Editing a minibinder for a bacterial tRNA methyltransferase

The target is a bacterial tRNA (guanine-N(1)-)-methyltransferase C-terminal domain-containing protein.

Target sequence: MQLMFYIALIHYPVYDKNHNIIGTAITSLDIHDIARVCKTYAVKKFFVITPFESQKLLCEKIINHWTDGYGAQYNPSRKEAFESVSVVNDLETALKEIKAAEGKEPLKIVTAARSFDKSISCQELGKIISTGEKPAILLFGTGWGLEESFIKDSDIILKPISGTNSYNHLSARSAVAIILDRLLGKDS

Starting binder: MLDLSKLDELDDPDEIAAFIREAASAGQYREIMDYIMFDSDNPEEYNNILFRFDEGLLLKIADEYYQ

This is the structural model for those sequences.
């Protein structure tokens, strides 16, 4: 049985380096790599969050290339990964879809640049999600981070990824891969 | 045909957008996408610049690439 586990990559609202609220562009690299990582770890759906019509159209072109177009004929396994990607306007739409599919409100889990008093480790989070009692959606930001309300409205805040030094500037696609392996990896 | 590696020498978003627009006008849509994805040091920045300065161009480049 597949866990009720979901991923969202949020392009709006996020911060720029000057703490202004902005939207960021999707990239084909993020869509391609995150979709494959999500499939590898049996994530039920990968949501791309953007209200901008040009960005939704771009995302749909990337997805359709691999599900129905020329890419689907050459790489059926890649087609399979992209069938679980969905672009939606906002987090609320994604939450409604999860509730409809799973019958329960999902836990909202955010990643943040800094720890909070209530931040937990991936090991602690893994114990929570392994119970299978509620759906869960893990929220990743772009730009210089998620707009503040995502943190305020979250159920769980995940500690930042730490390396061996003070450098911590991972791409979103790398952060997803690391966290998914820590949470759902075969020997975790 | 424009040399897209020149983008590495530009820091001003306006100059970057103008260069990409000129390359697109010369028909270099696939070359632009290939550069951004595989050859550039900062693919996210170029996508964000196009999104900010010319959303239509970004979509058109993708249209040509994913045909």
């Amino acid at each position: 049985m597949q866990l009720m586990f979901y991923i969202a990559l949020i392009h709006y609202p996020v911060y720029d380096k000057n703490h202004n609220i902005i939207g960021t562009a999707i990239t084909s690299l993020d869509i391609h790599d995150i979709a494959r990582v999500c499939k590898t770890y049996a994530v039920k759906k990968f949501f791309v969050i953007t209200p901008f019509e040009s960005q939704k159209l771009l995302c749909e072109k990337i997805i359709n290339h691999w599900t129905d177009g020329y890419g689907a004929q050459y790489n059926p396994s890649r087609k399979e990964a992209f069938e679980s990607v969905s672009v939606v306007n906002d987090l609320e739409t994604a939450l409604k879809e999860i509730k409809a599919a799973e019958g329960k409100e999902p836990l909202k889990i955010v990643t943040a640049a800094r720890s909070f008093d209530k931040s937990i480790s991936c090991q602690e989070l893994g114990k929570i999600i392994s119970t299978g009692e509620k759906p869960a959606i893990l929220l990743f930001g772009t730009g210089w981070g998620l707009e503040e309300s995502f943190i305020k409205d979250s159920d769980i805040i995940l500690k930042p990824i730490s390396g061996t030094n003070s450098y911590n500037h991972l791409s979103a696609r790398s952060a997803v891969a690391i966290i998914l392996d820590r949470l759902l990896g075969k020997d975790s | 045909m424009l040399d897209l590696s020149k983008l590495d020498e530009l820091d001003d978003p306006d100059e970057i957008a103008a260069f990409i627009r000129e390359a697109a006008s010369a028909g270099q849509y696939r070359e632009i996408m290939d550069y951004i994805m595989f050859d550039s040091d900062n693919p996210e920045e170029y996508n964000n610049i196009l999104f900010r300065f010319d959303e239509g161009l970004l979509l058109k480049i993708a249209d040509e690439y994913y045909q």

All structures and binding effects here are computed rather than measured, and they may be mistaken.

1. What follows from changing E to K at position 44 and N to G at position 48? Binder E44 forms a salt bridge with target R173, close to the like-charged target D30, and binder N48 hydrogen-bonds to the backbone of target A25. The design is much less likely to bind, by the model. No reliable bound structure emerges, and losing either interaction could explain that.

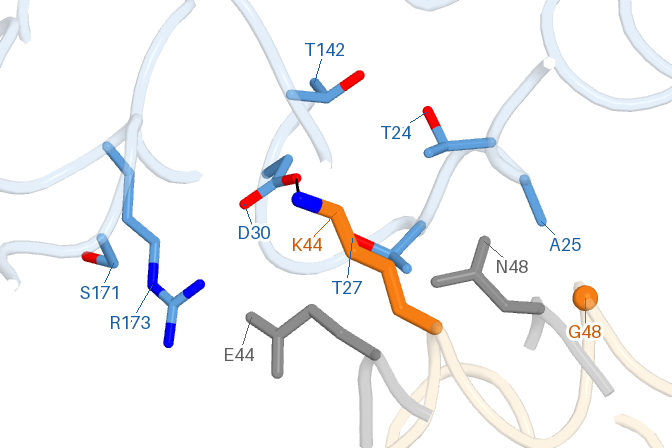
The edits E to K at position 44 and N to G at position 48 near target A25, D30 and R173, with old side chains gray, new ones orange and target residues blue. The close-ups each come from a single predicted structure, whose polar contacts are dashed; the text goes by what most predictions agree on, which may be fewer bonds.

2. What about L to K at position 58 with D to S at position 63? Binder L58 rests against the target's own L58, and binder D63 pairs with target K61. Together the edits are predicted to diminish binding greatly. The binder's placement is uncertain, but putting a charge beside a leucine and removing a salt bridge are both plausible costs.

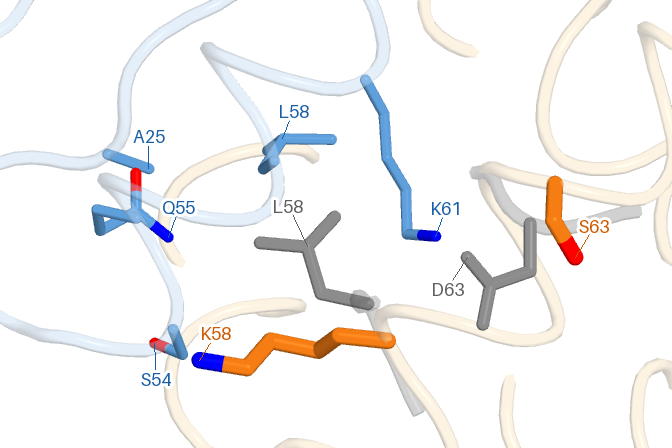
The edits L to K at position 58 and D to S at position 63, overlaid on the earlier pose beside target L58 and K61.

3. How does the binder fare with E to I at position 44 and F to L at position 51? Binder E44 pairs with target R173, while binder F51 lies against target G23, T24, A25, F52 and Q55. A weaker binder is expected. Its contacts cannot be trusted, and the cause may be the missing charge, the missing ring or both.

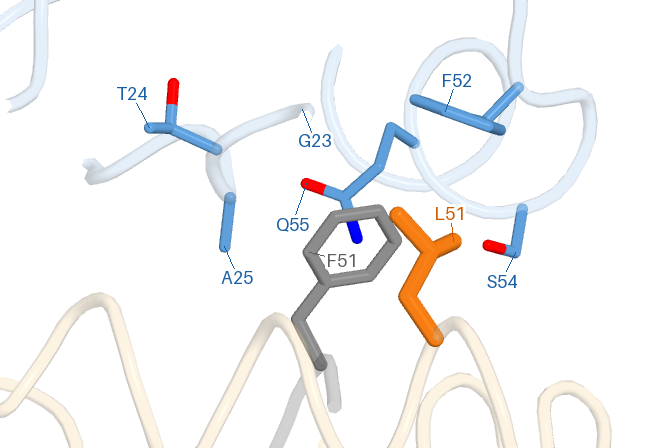
The edit F to L at position 51, among target T24, A25, F52 and Q55.

4. What does N to L at position 48 do alone? Binder N48 bonds to the backbone of target A25. The edit is predicted to diminish binding. The model finds no convincing arrangement, perhaps because a leucine side chain cannot supply that hydrogen bond.

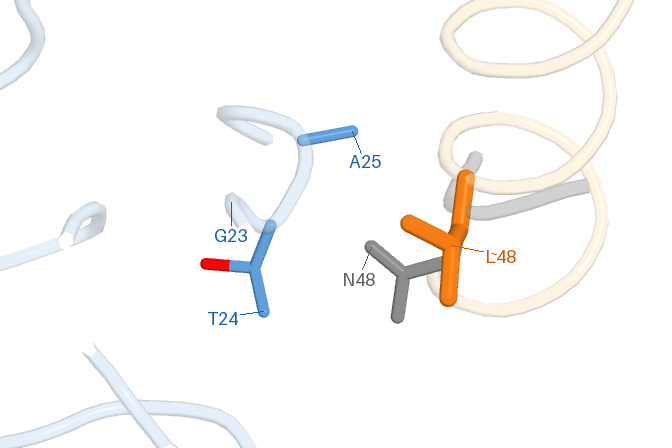
The edit N to L at position 48, beside target G23, T24 and A25.

5. What if F to L at position 51 accompanies E to L at position 55? Binder F51 covers the patch around target A25 and F52, and binder E55 touches target S54. This is expected to be a much weaker binder. With no dependable structure, the loss of the broad ring cannot be separated from the loss of a polar neighbour for the serine.

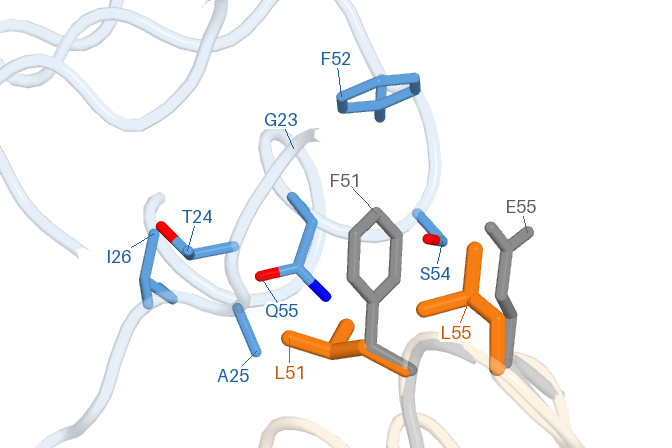
The edits F to L at position 51 and E to L at position 55, overlaid on the earlier pose near target A25, F52 and S54.

6. How does E to D at position 44 affect binding? Binder E44 reaches target R173 to form its salt bridge. By the model, binding becomes far less likely. The new contacts are unclear, but the charge is unchanged, so the shorter reach of aspartate may be responsible.

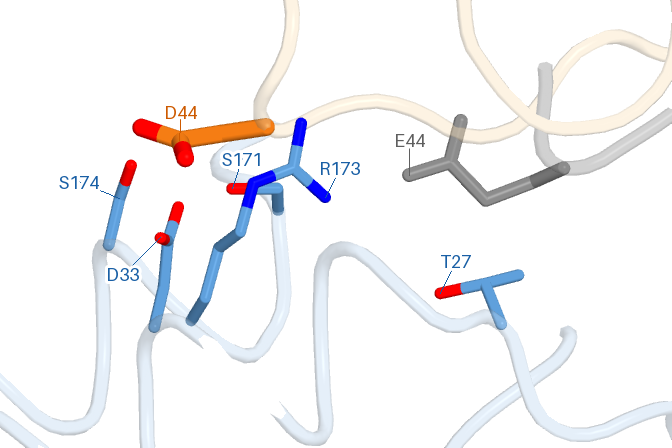
The edit E to D at position 44, overlaid on the earlier pose near target T27, S171 and R173.

7. What comes of E to Q at position 44 with L to Y at position 58? The old residues meet target R173 and L58, respectively. The pair is predicted to diminish binding. The complex is poorly defined; a neutral amide cannot form the salt bridge, and tyrosine may be too bulky for its spot.

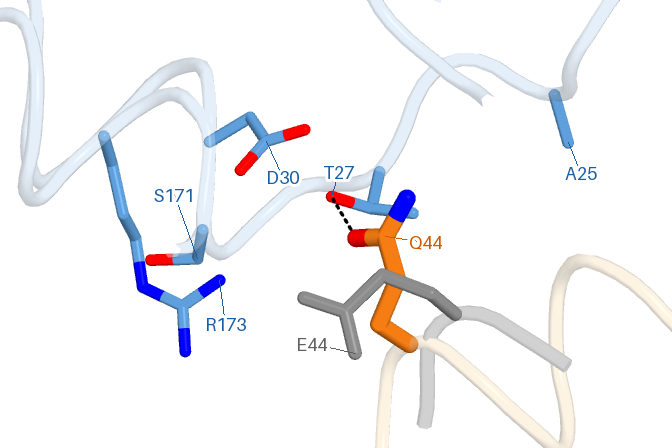
The edit E to Q at position 44, near target D30 and R173.

8. What does L to Q at position 58 do alone? Binder L58 makes a nonpolar contact with target L58. The edit is predicted to boost binding greatly, and this design replaces the start as the running best. Binder Q58 keeps the contact and adds a hydrogen bond to target Q55. Elsewhere, binder E55 and Y66 gain hydrogen bonds to target S54 and S28, respectively. Glutamine probably suits this partly polar helix because its carbon stem can lie on the leucine while its amide finds a partner.

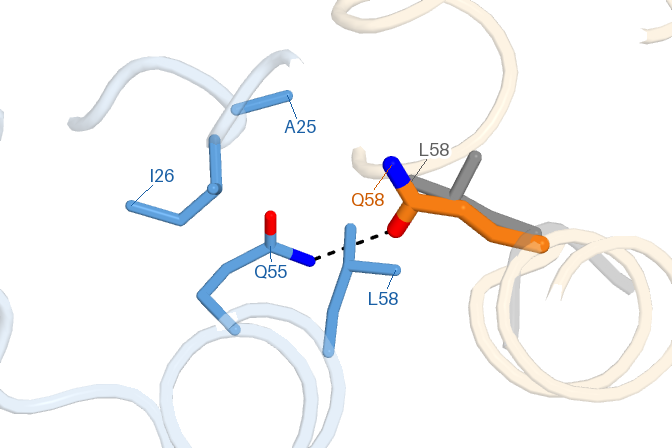
The edit L to Q at position 58, beside target Q55 and L58.

9. With Q58 carried forward, what follows from F to H at position 51 and E to Q at position 55? Binder F51 spans target G23 to A25, F52 and Q55, and binder E55 bonds to target S54. The result is expected to be a far weaker binder. It cannot be placed reliably, possibly because the smaller, more polar histidine fills the phenylalanine's site poorly.

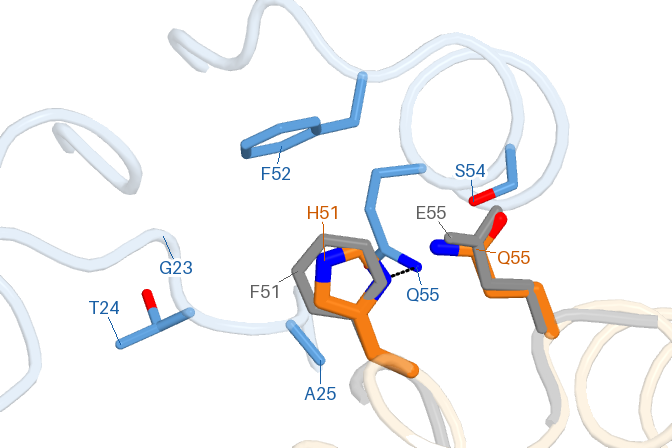
The edits F to H at position 51 and E to Q at position 55, near target A25, F52 and S54.

10. What about N to D at position 47 with L to Q at position 59? Binder N47 touches target T27, and binder L59 sits against target S54, L57 and L58. The model makes this design much less likely to bind. Binder D47 still touches T27, while binder Q59 trades the leucine's packing for a hydrogen bond to the backbone of target S54. The lost nonpolar contact is a likely cost, though the new charge may also matter.

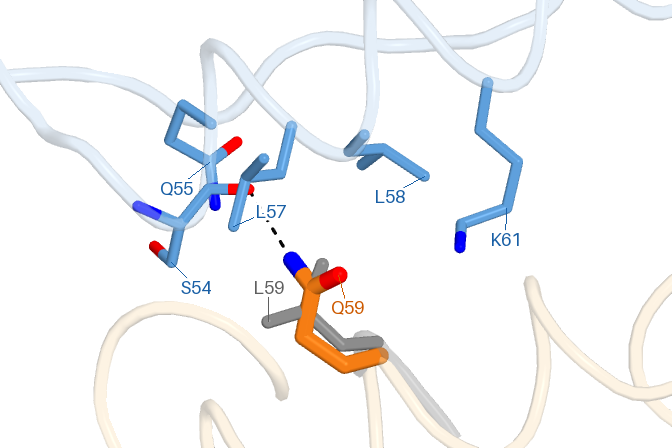
The edit L to Q at position 59, beside target S54, L57 and L58.

11. How do E to L at position 55 and Y to L at position 66 fare? Binder E55 bonds to target S54, while binder Y66 bonds to target S28 and leans on target K61, I62 and H65. They are predicted to diminish binding sharply. The modelled contacts are unreliable, but neither leucine can make the old hydrogen bonds, and the ring may be missed too.

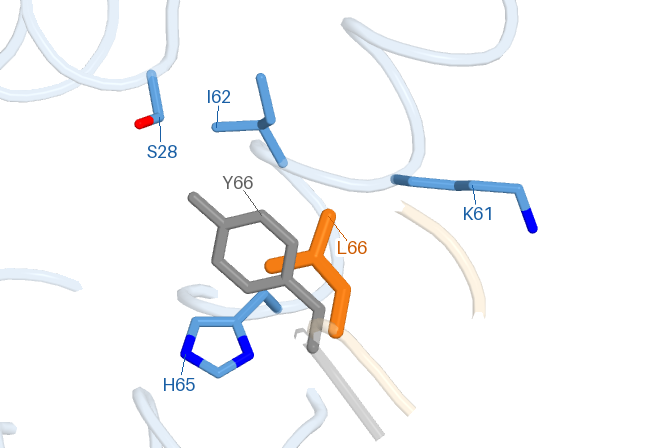
The edit Y to L at position 66, among target S28, K61, I62 and H65.

12. What does E to Q at position 55 do by itself? Binder E55 touches target S54 and hydrogen-bonds to it. The design is about as likely to bind, by the model, and the running best keeps E55. Glutamine preserves both contacts, so the charge seems dispensable. This points to the histidine as the main problem in design 9.

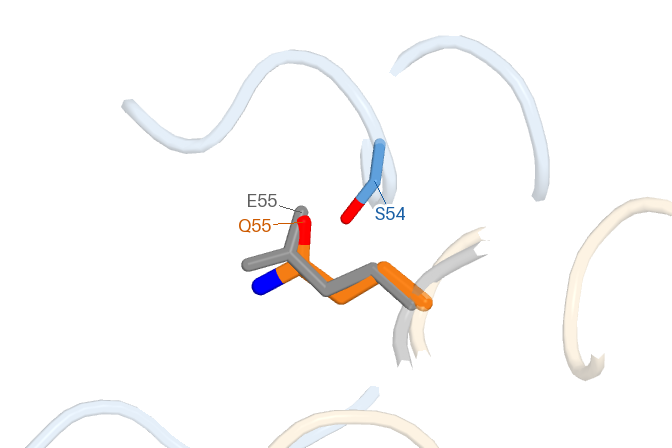
The edit E to Q at position 55, beside target S54.

13. What happens with M to H at position 33 and R to Y at position 52? Neither old residue touches the target consistently. A stronger binder is expected, and it becomes the running best. Binder H33 hydrogen-bonds to target S28, and binder Y52 rests on target G23 and bonds to its backbone, while binder Y66 loses touch with target K61. Either new anchor may help, since serine offers a hydroxyl and glycine leaves its backbone accessible.

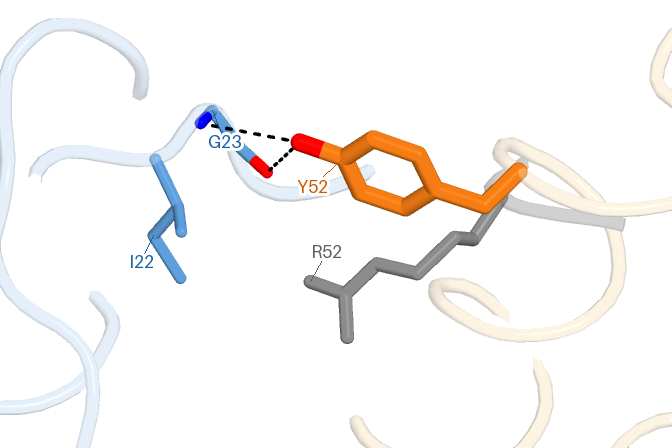
The edit R to Y at position 52, beside target I22 and G23.

14. What results from P to Y at position 43 and N to S at position 47? Binder P43 touches target L29, and binder N47 touches target T27. The edits are predicted to boost binding, and both join the running best. Binder Y43 lies across target T27 and L29 and hydrogen-bonds to target D30 and R173, whereas binder S47 only grazes target A25 to T27. Binder E44 loses its salt bridge, and binder D63 its packing against target K61. Tyrosine's ring and hydroxyl may outweigh those losses, although neither edit is tested alone.

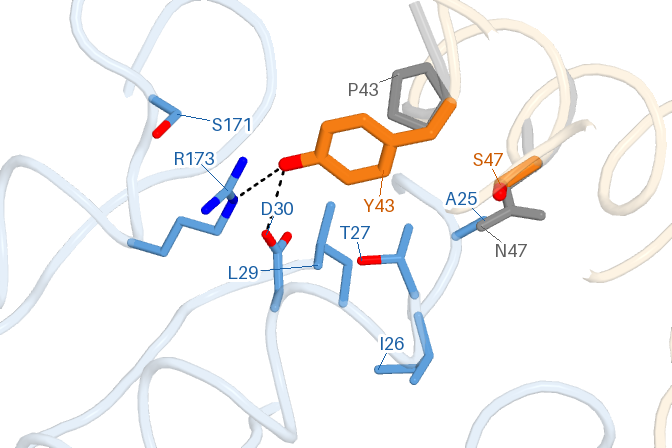
The edits P to Y at position 43 and N to S at position 47, near target T27, L29, D30 and R173.

15. What about E to K at position 9 with Y to F at position 66? Binder E9 has no lasting target contact, and binder Y66 at this point meets target K61, I62 and H65. This design is more likely to bind, by the model, and becomes the running best. Binder K9 also makes no lasting contact, while binder F66 rests against target S28, I62 and H65. The hydroxyl appears unnecessary here, but the contacts do not clearly explain the gain.

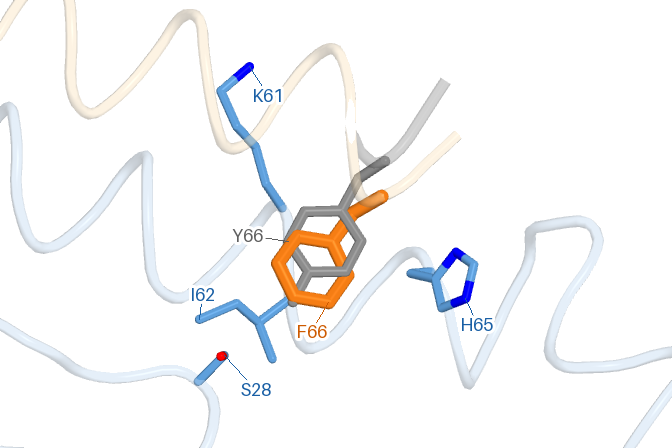
The edit Y to F at position 66, among target S28, K61, I62 and H65.

Design 15 is the best overall and is expected to be a much stronger binder than the start. It carries K9, H33, Y43, S47, Y52, Q58 and F66.

Final binder: MLDLSKLDKLDDPDEIAAFIREAASAGQYREIHDYIMFDSDNYEEYSNILFYFDEGLQLKIADEYFQ

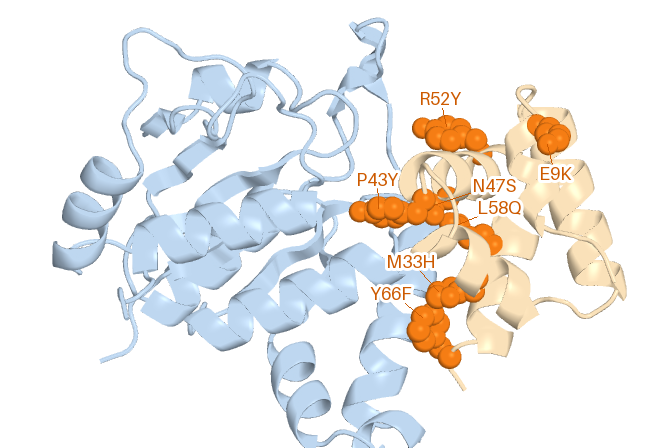
The whole final complex, with the target pale blue, the binder pale orange and side chains that differ from the start as orange spheres.

Against this target, the predictions favor side chains that combine packing with hydrogen bonding. The clearest case is glutamine at binder position 58, meeting target Q55 and L58. Along the same target helix, they favor glutamate or glutamine at 55 for target S54, leucine at 59 for target L57 and L58, aspartate at 63 for target K61, and an aromatic ring at 66 for target I62 and H65.

Along target G23 to D30, they favor keeping binder F51 and N48 and adding H33, Y43 and Y52, although each addition is supported only as part of a pair. Binder E44 is best retained, with the caveat that its replacements all precede the loss of its salt bridge. Single edits argue against aspartate at 44 and leucine at 48. Paired edits argue, less directly, against smaller side chains at 51, lysine or tyrosine at 58, glutamine at 59 and leucine at 66.